Designing a minibinder against a mycobacterial HxlR-type protein

The target is an HxlR-type helix-turn-helix domain-containing protein from Mycobacterium. Its site combines a helical surface with neighbouring strands and loops, and facing it is a minibinder of 63 residues. The structures here are all models, so every effect on binding is a prediction drawn from them, not a measurement.

Target sequence: MTLRGRGADDDASIAHDWCPMERALKEIGTNSALLLLREIFWGARRFDQLARGADITEQMAAIRLKQLVEAGILTKQPYQEPGQRTRYEYVLTSRGRELYPVIVGLIEFGLLLQGDSSRLDLVHGGGCGAKVVSVVQCAQGHVVPLDQTDVRIARKTPNP

Starting binder: MITEEEFDRRRDAFRERLYAQARARNADDDDSPDGELTRADLDRIEEILADYRQYYEDYLDEQ

Folding the sequences together gives this model.
């Protein structure tokens, strides 16, 4: 991946306020946030399931789940059974669902690090049963390798 | 088994940590007034504490 293109005027200044990767890290860039997202993608919905599945304290879960709701990644939905207090479940928003490739990518990298001691597979359920893999494609559907990905930084649009 | 009194003690300690974290963030802000808690900070902290209490109530329901 190579930084290229006409108008790379800020080669010494990666403006942290506009970097999309840093913008994403503000919302999900902690271990506990990512582990909670893993649990959500695996089908956990209640607070206690999420805290236990992520192996974090309830206090940390309260902080991180609030952050994920504020980011618009999760929403709380009320849930009440007859004769019981109102409880809440956490569900992915449409924005939150866009994190699916990120979760798969993290799992794939973790599987690479574990090697043959790995006990987890992601498989195409209800389909061919093959291992799920992440692939980087351009908007035209071509598989794009790392050495064919260019980074271009556009000039900031002038205020009207 | 967590009693109401033990939960309240944990919640009060948690509130103090949330205050300290908010003050630290505000002190790092160029425009922040000496790291003091804002009304928005207080409202957000109480929402976090309410969610934390919901966990305790859910725990009681499952006993």
């Amino acid at each position: 991946m190579t930084l290229r293109g006409r108008g790379a005027d800020d080669d010494a200044s990666i403006a942290h306020d506009w970097c999309p990767m840093e913008r994403a890290l503000k919302e999900i860039g902690t271990n506990s946030a990512l582990l909670l997202l893993r649990e959500i993608f695996w089908g956990a919905r209640r607070f206690d399931q999420l805290a236990r599945g992520a192996d974090i304290t309830e206090q940390m879960a309260a902080i991180r789940l609030k952050q994920l709701v504020e980011a618009g990644i999760l929403t709380k939905q009320p849930y009440q059974e007859p004769g019981q207090r109102t409880r809440y479940e956490y569900v992915l928003t449409s924005r939150g669902r866009e994190l699916y490739p990120v979760i798969v990518g993290l799992i794939e990298f973790g599987l690479l690090l574990q090697g043959d001691s790995s006990r987890l597979d992601l498989v195409h359920g209800g389909g061919c049963g093959a291992k799920v893999v992440s692939v980087v494609q351009c908007a035209q559907g071509h598989v794009v390798p790392l050495d064919q990905t260019d980074v271009r930084i556009a000039r900031k649009t002038p205020n009207p | 088994m967590i009693t109401e009194e033990e939960f309240d003690r944990r919640r009060d300690a948690f509130r103090e940590r949330l205050y300290a974290q908010a003050r630290a963030r505000n002190a790092d802000d160029d425009d922040s007034p000496d790291g003091e808690l804002t009304r928005a900070d207080l409202d957000r902290i109480e929402e976090i504490l309410a969610d934390y209490r919901q966990y305790y109530e859910d725990y009681l329901d499952e006993q």

The target's helices contribute F47, D48, E58, Q59, A62, I63, K66, Q67 and E70 to the site. Its strands add K76, R87, Y88 and Y90, and its loops add R46 and R85. The binder's first helix lies against Q59 and I63, while its second runs from E70 across to R87. Each variant makes one replacement in the current lead, which at first is the starting binder.

We begin with R44D, in the binder's second helix, which is predicted to impair binding. R44 rests against the target's K66 and E70 and forms a salt bridge with E70. Aspartate pairs with K66 instead, but puts a negative charge beside E70. The new pairing apparently does not make up for that reversal.

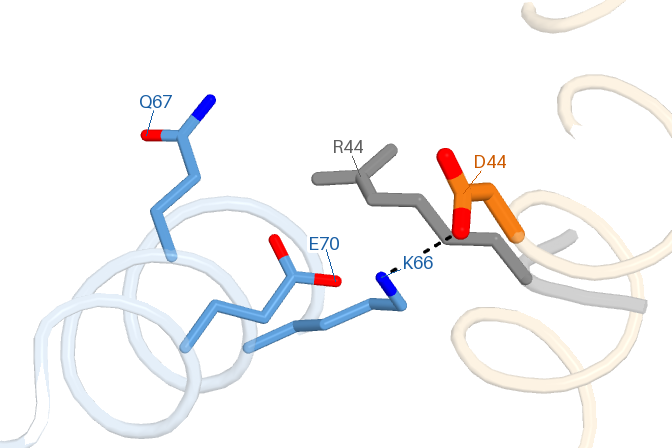
R44D near the target's K66, Q67 and E70, with the old side chain gray, the new one orange and target residues blue. Here and below, any dashes link polar atoms that lie close in one sampled model; some don't hold up in repeat predictions, and the text doesn't count them.

One turn along the helix, E47Y is expected to be a much weaker binder. The binder's E47 lies against the target's K66 and forms a salt bridge with it. With tyrosine there is no reliable bound model, so we cannot tell from the contacts whether the lost charge or the bulky ring is responsible.

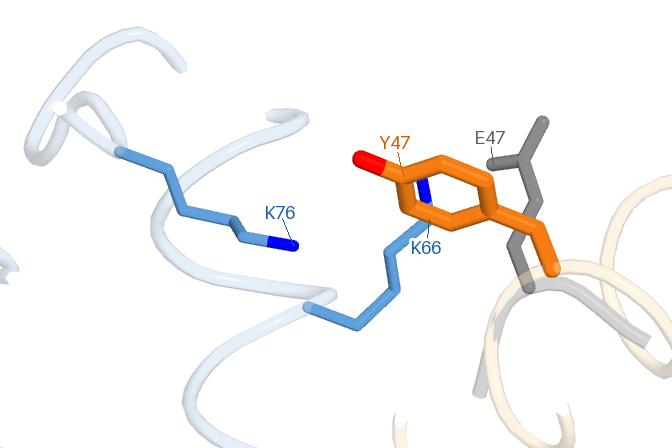
E47Y laid onto the earlier design's pose, with the target's K66 and K76.

Back at binder position 44, R44N is expected to hurt. Asparagine is short and neutral, and this variant's placement on the target is uncertain. Since both an acid and a neutral amide do worse than arginine, the long, positive side chain that reaches the target's E70 seems worth having.

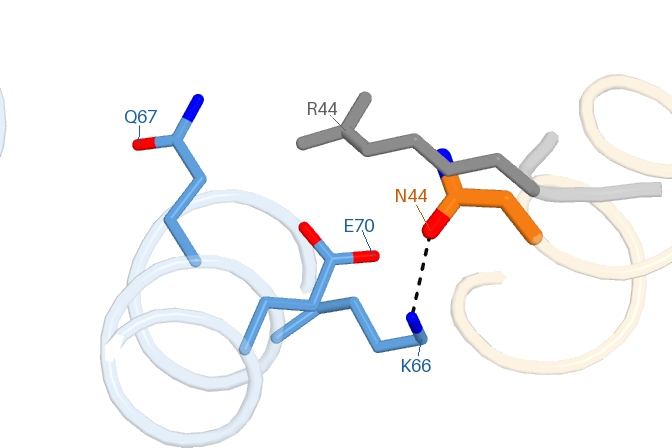
R44N with the target's K66, Q67 and E70.

L60I, near the end of the second helix, is predicted to be harmless but brings no gain. Neither leucine nor its isomer makes a lasting contact with the target, and the current lead keeps L60.

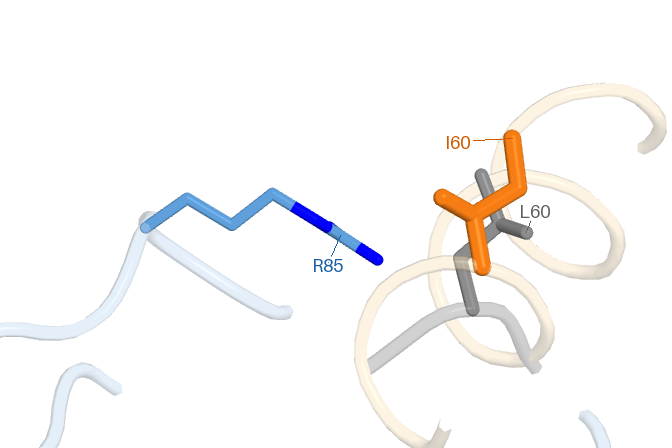
L60I with the target's R85.

Turning to the first helix, F14L is predicted to impair binding greatly. The binder's F14 packs against the target's Q59 and I63. Leucine is also hydrophobic, but smaller and without a flat ring, and the model finds no convincing way to dock the variant. Being nonpolar is apparently not enough here.

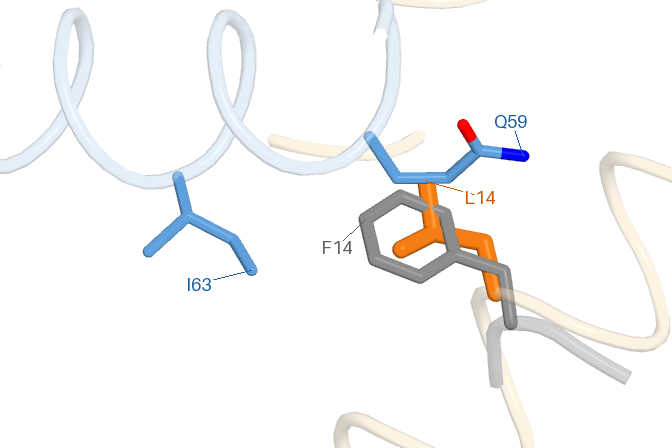
F14L with the target's Q59 and I63.

E62D, at the binder's tail end, is expected to be a stronger binder. E62 forms a salt bridge with the target's R87 but sits close to the like-charged D48. Aspartate, one carbon shorter, keeps the bridge and in this model avoids D48, although the binder's E57 stops packing against the target's R85. Reduced repulsion is a plausible explanation. This variant becomes the current lead.

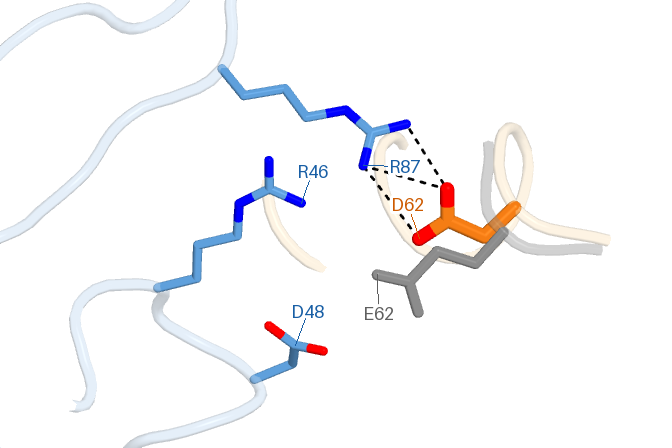
E62D with the target's R46, D48 and R87.

Y56F is predicted to improve binding. It removes a hydroxyl from a ring in the second helix, and neither ring has a persistent contact with the target, so the interface does not explain the gain. The current lead now carries both E62D and Y56F.

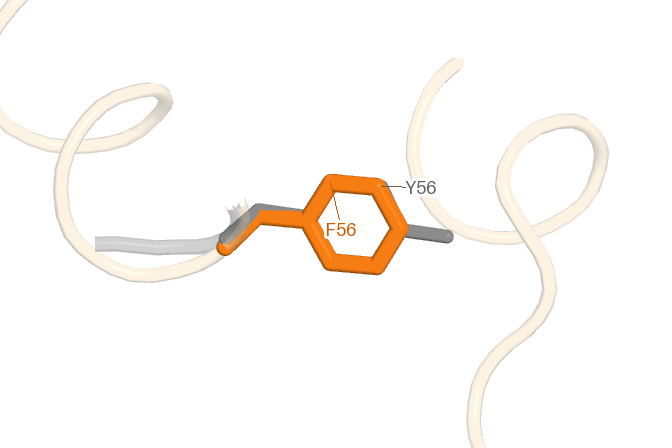
Y56F, with no target residue close enough to be drawn.

F14S is predicted to be very harmful. A small, polar serine offers little of the surface that phenylalanine lays against the target's Q59 and I63. No dependable complex emerges, which fits the loss of an important packing contact.

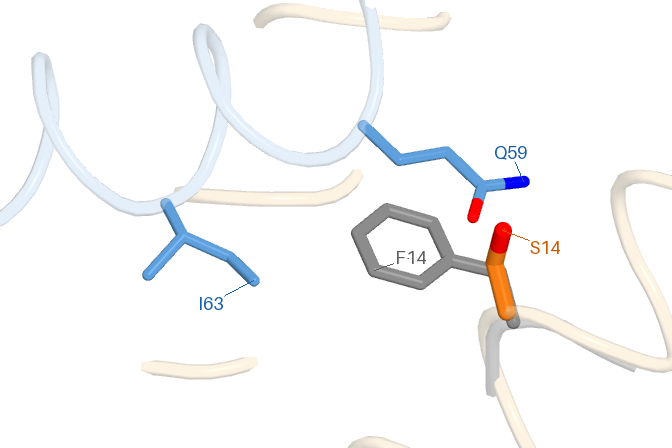
F14S laid onto the earlier design's pose, with the target's Q59 and I63.

Next comes D58G, which is far inferior by the score. In the current lead, the binder's D58 forms salt bridges with the target's R85 and R87 and packs against R87. Glycine has no side chain to do either job, and it also tends to destabilize helices. The variant has no clear bound position, and either effect could be the cause.

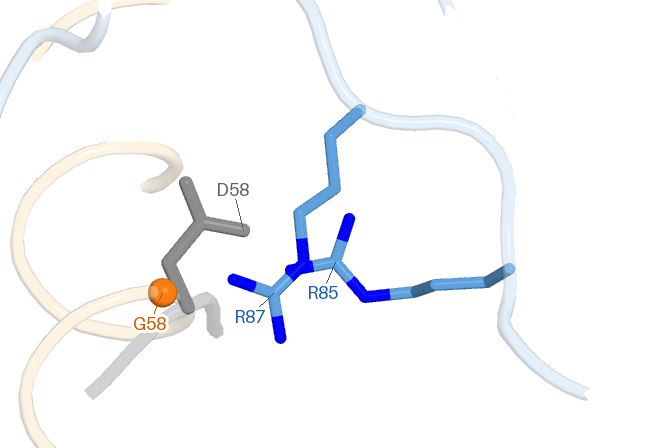
D58G laid onto the earlier design's pose, with the target's R85 and R87.

With F14Y, the design is expected to be a far weaker binder. Tyrosine keeps the ring that meets the target's Q59 and I63 and adds only a hydroxyl, yet the docking becomes uncertain. Perhaps this spot has no room, or no hydrogen-bonding partner, for a polar tip.

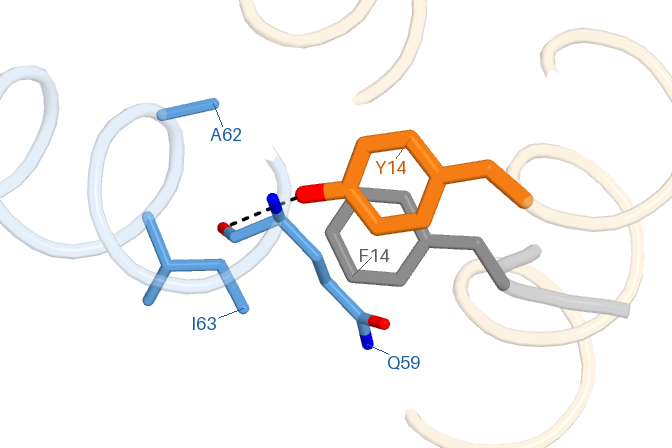
F14Y with the target's Q59, A62 and I63.

Y55W, in the second helix, is expected to help a great deal. The binder's Y55 packs against the target's F47, D48 and E58 and donates a hydrogen bond to E58. Tryptophan gives up that bond but lies against the same residues. Its broader ring system probably covers the patch more fully, and that seems to outweigh the lost bond. Y55W joins E62D and Y56F in the current lead.

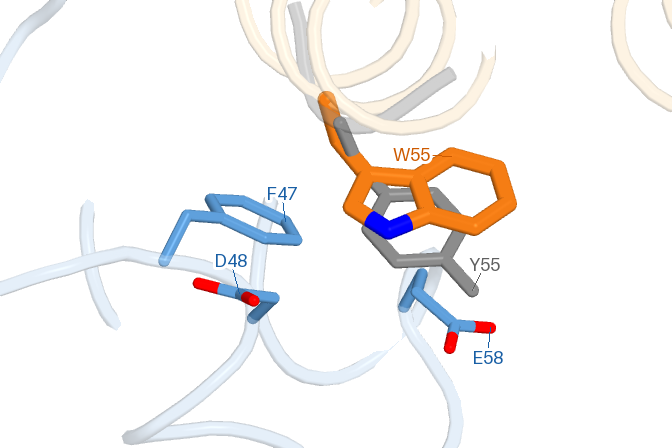
Y55W with the target's F47, D48 and E58.

Next door, Q54D is predicted to leave binding about the same. The binder's Q54 hydrogen-bonds to the target's K76 and rests on Y88. Aspartate keeps the Y88 contact and meets K76 with a salt bridge. Elsewhere, the binder's D51 gains packing against K76, while its E57 loses a salt bridge to R85. These changes may cancel, and Q54 stays.

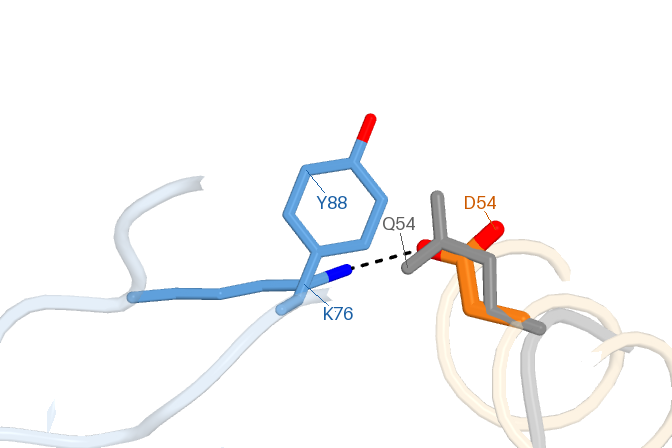
Q54D with the target's K76 and Y88.

W55F is inferior to the current lead by the score. Phenylalanine still touches the target's F47, D48 and E58, but with a smaller ring, and the binder's Q54 loses its hydrogen bond to K76. Tryptophan has now outdone both tyrosine and phenylalanine, which suggests that ring area matters at this position.

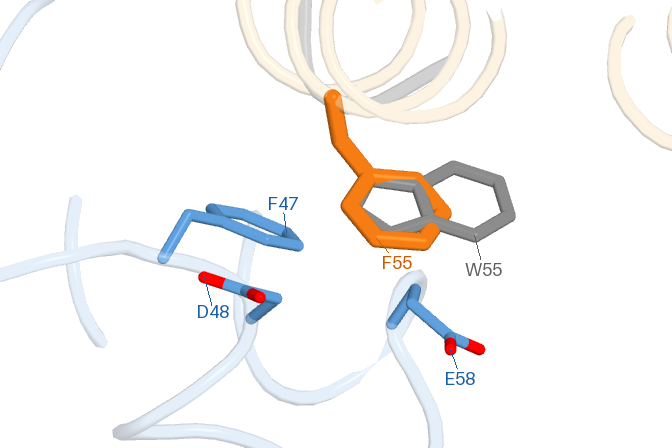
W55F with the target's F47, D48 and E58.

F14D is expected to hurt badly. It puts a short, charged side chain where the binder's ring met the target's Q59 and nonpolar I63, and no trustworthy complex results. Taken with leucine, serine and tyrosine, it points to a spot that is selective for both shape and nonpolar character.

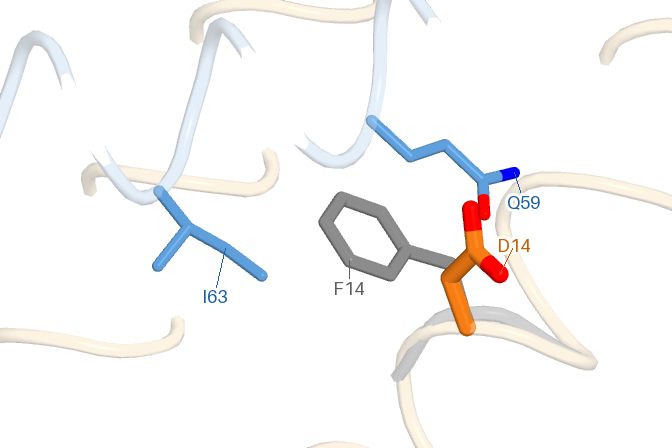
F14D laid onto the earlier design's pose, with the target's Q59 and I63.

For E47A, the prediction is essentially no change. Alanine only grazes the target's K66 and cannot form the glutamate's salt bridge, so that bridge appears dispensable. The earlier penalty for tyrosine therefore more likely reflects its bulk than the missing charge. The current lead keeps E47.

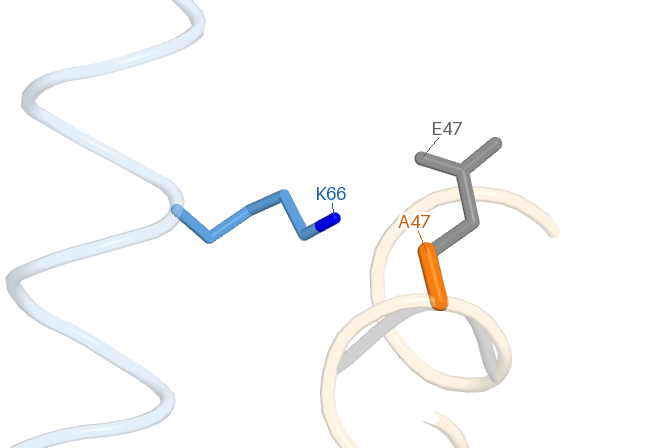
E47A with the target's K66.

In the first helix, R17K is predicted to be harmless, though not helpful. The binder's R17 hydrogen-bonds to the target's Q59, whereas lysine keeps the positive charge but hardly reaches Q59. That bond seems to contribute little, and R17 remains.

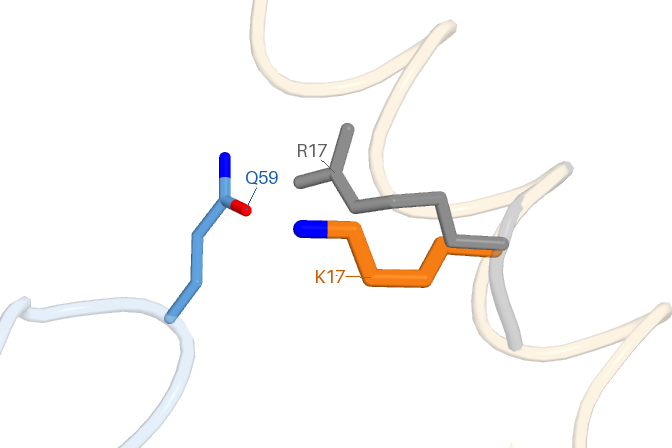
R17K with the target's Q59.

Q54V is predicted to impair binding severely. Valine cannot hydrogen-bond to the target's K76 as glutamine does, and its branching near the backbone suits a helix poorly. With no reliable bound model the cause is open, but the tolerance of aspartate suggests that K76 prefers a polar partner here.

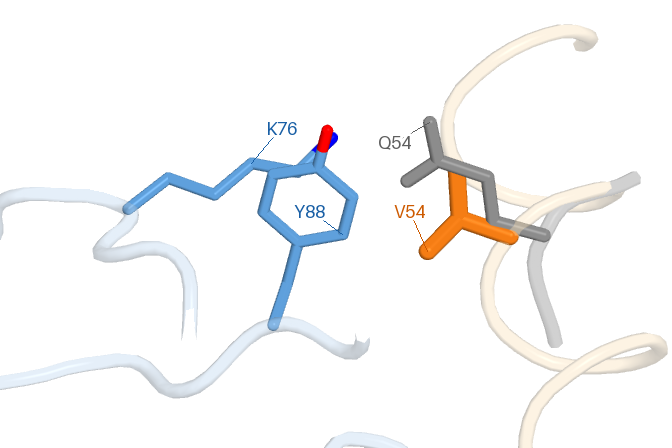
Q54V with the target's K76 and Y88.

The best design overall carries Y55W, Y56F and E62D. It is expected to be a much stronger binder than the start, and its interface is modelled with confidence.

Final binder: MITEEEFDRRRDAFRERLYAQARARNADDDDSPDGELTRADLDRIEEILADYRQWFEDYLDDQ

In this model, the binder's E57, D58 and D61 form salt bridges with the target's R85, and its D58 and D62 do so with R87. D62 also pairs with the target's R46, but it lies near D48 again, so relief of repulsion remains only a tentative explanation for E62D.

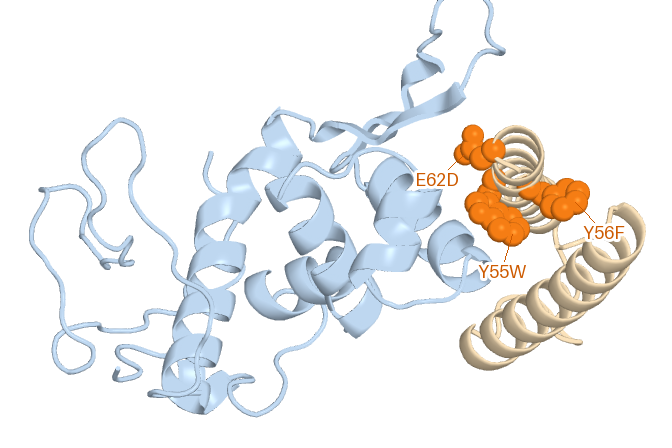
The whole final complex, with the target pale blue, the binder pale orange and the side chains that differ from the start as orange spheres.

So what does this target want from a binder? The predictions favor two aromatic anchors: phenylalanine at binder position 14, against the target's Q59 and I63, and tryptophan at 55, against its F47, D48 and E58. Around these they favor matched charges, with arginine at 44 facing the target's E70 and aspartates at 58 and 62 facing its arginines. Position 54 does best with a polar partner for the target's K76, either glutamine or aspartate, and phenylalanine is preferred to tyrosine at 56 for reasons the contacts do not reveal. The binder's L18, I48, D51 and Y52 also line the interface but are untested.

There is some freedom, since lysine at 17, alanine at 47 and isoleucine at 60 make little predicted difference. The changes to avoid are a smaller or more polar side chain at 14, a short neutral or acidic one at 44, a bulky ring at 47, valine at 54, a smaller ring at 55 and glycine at 58.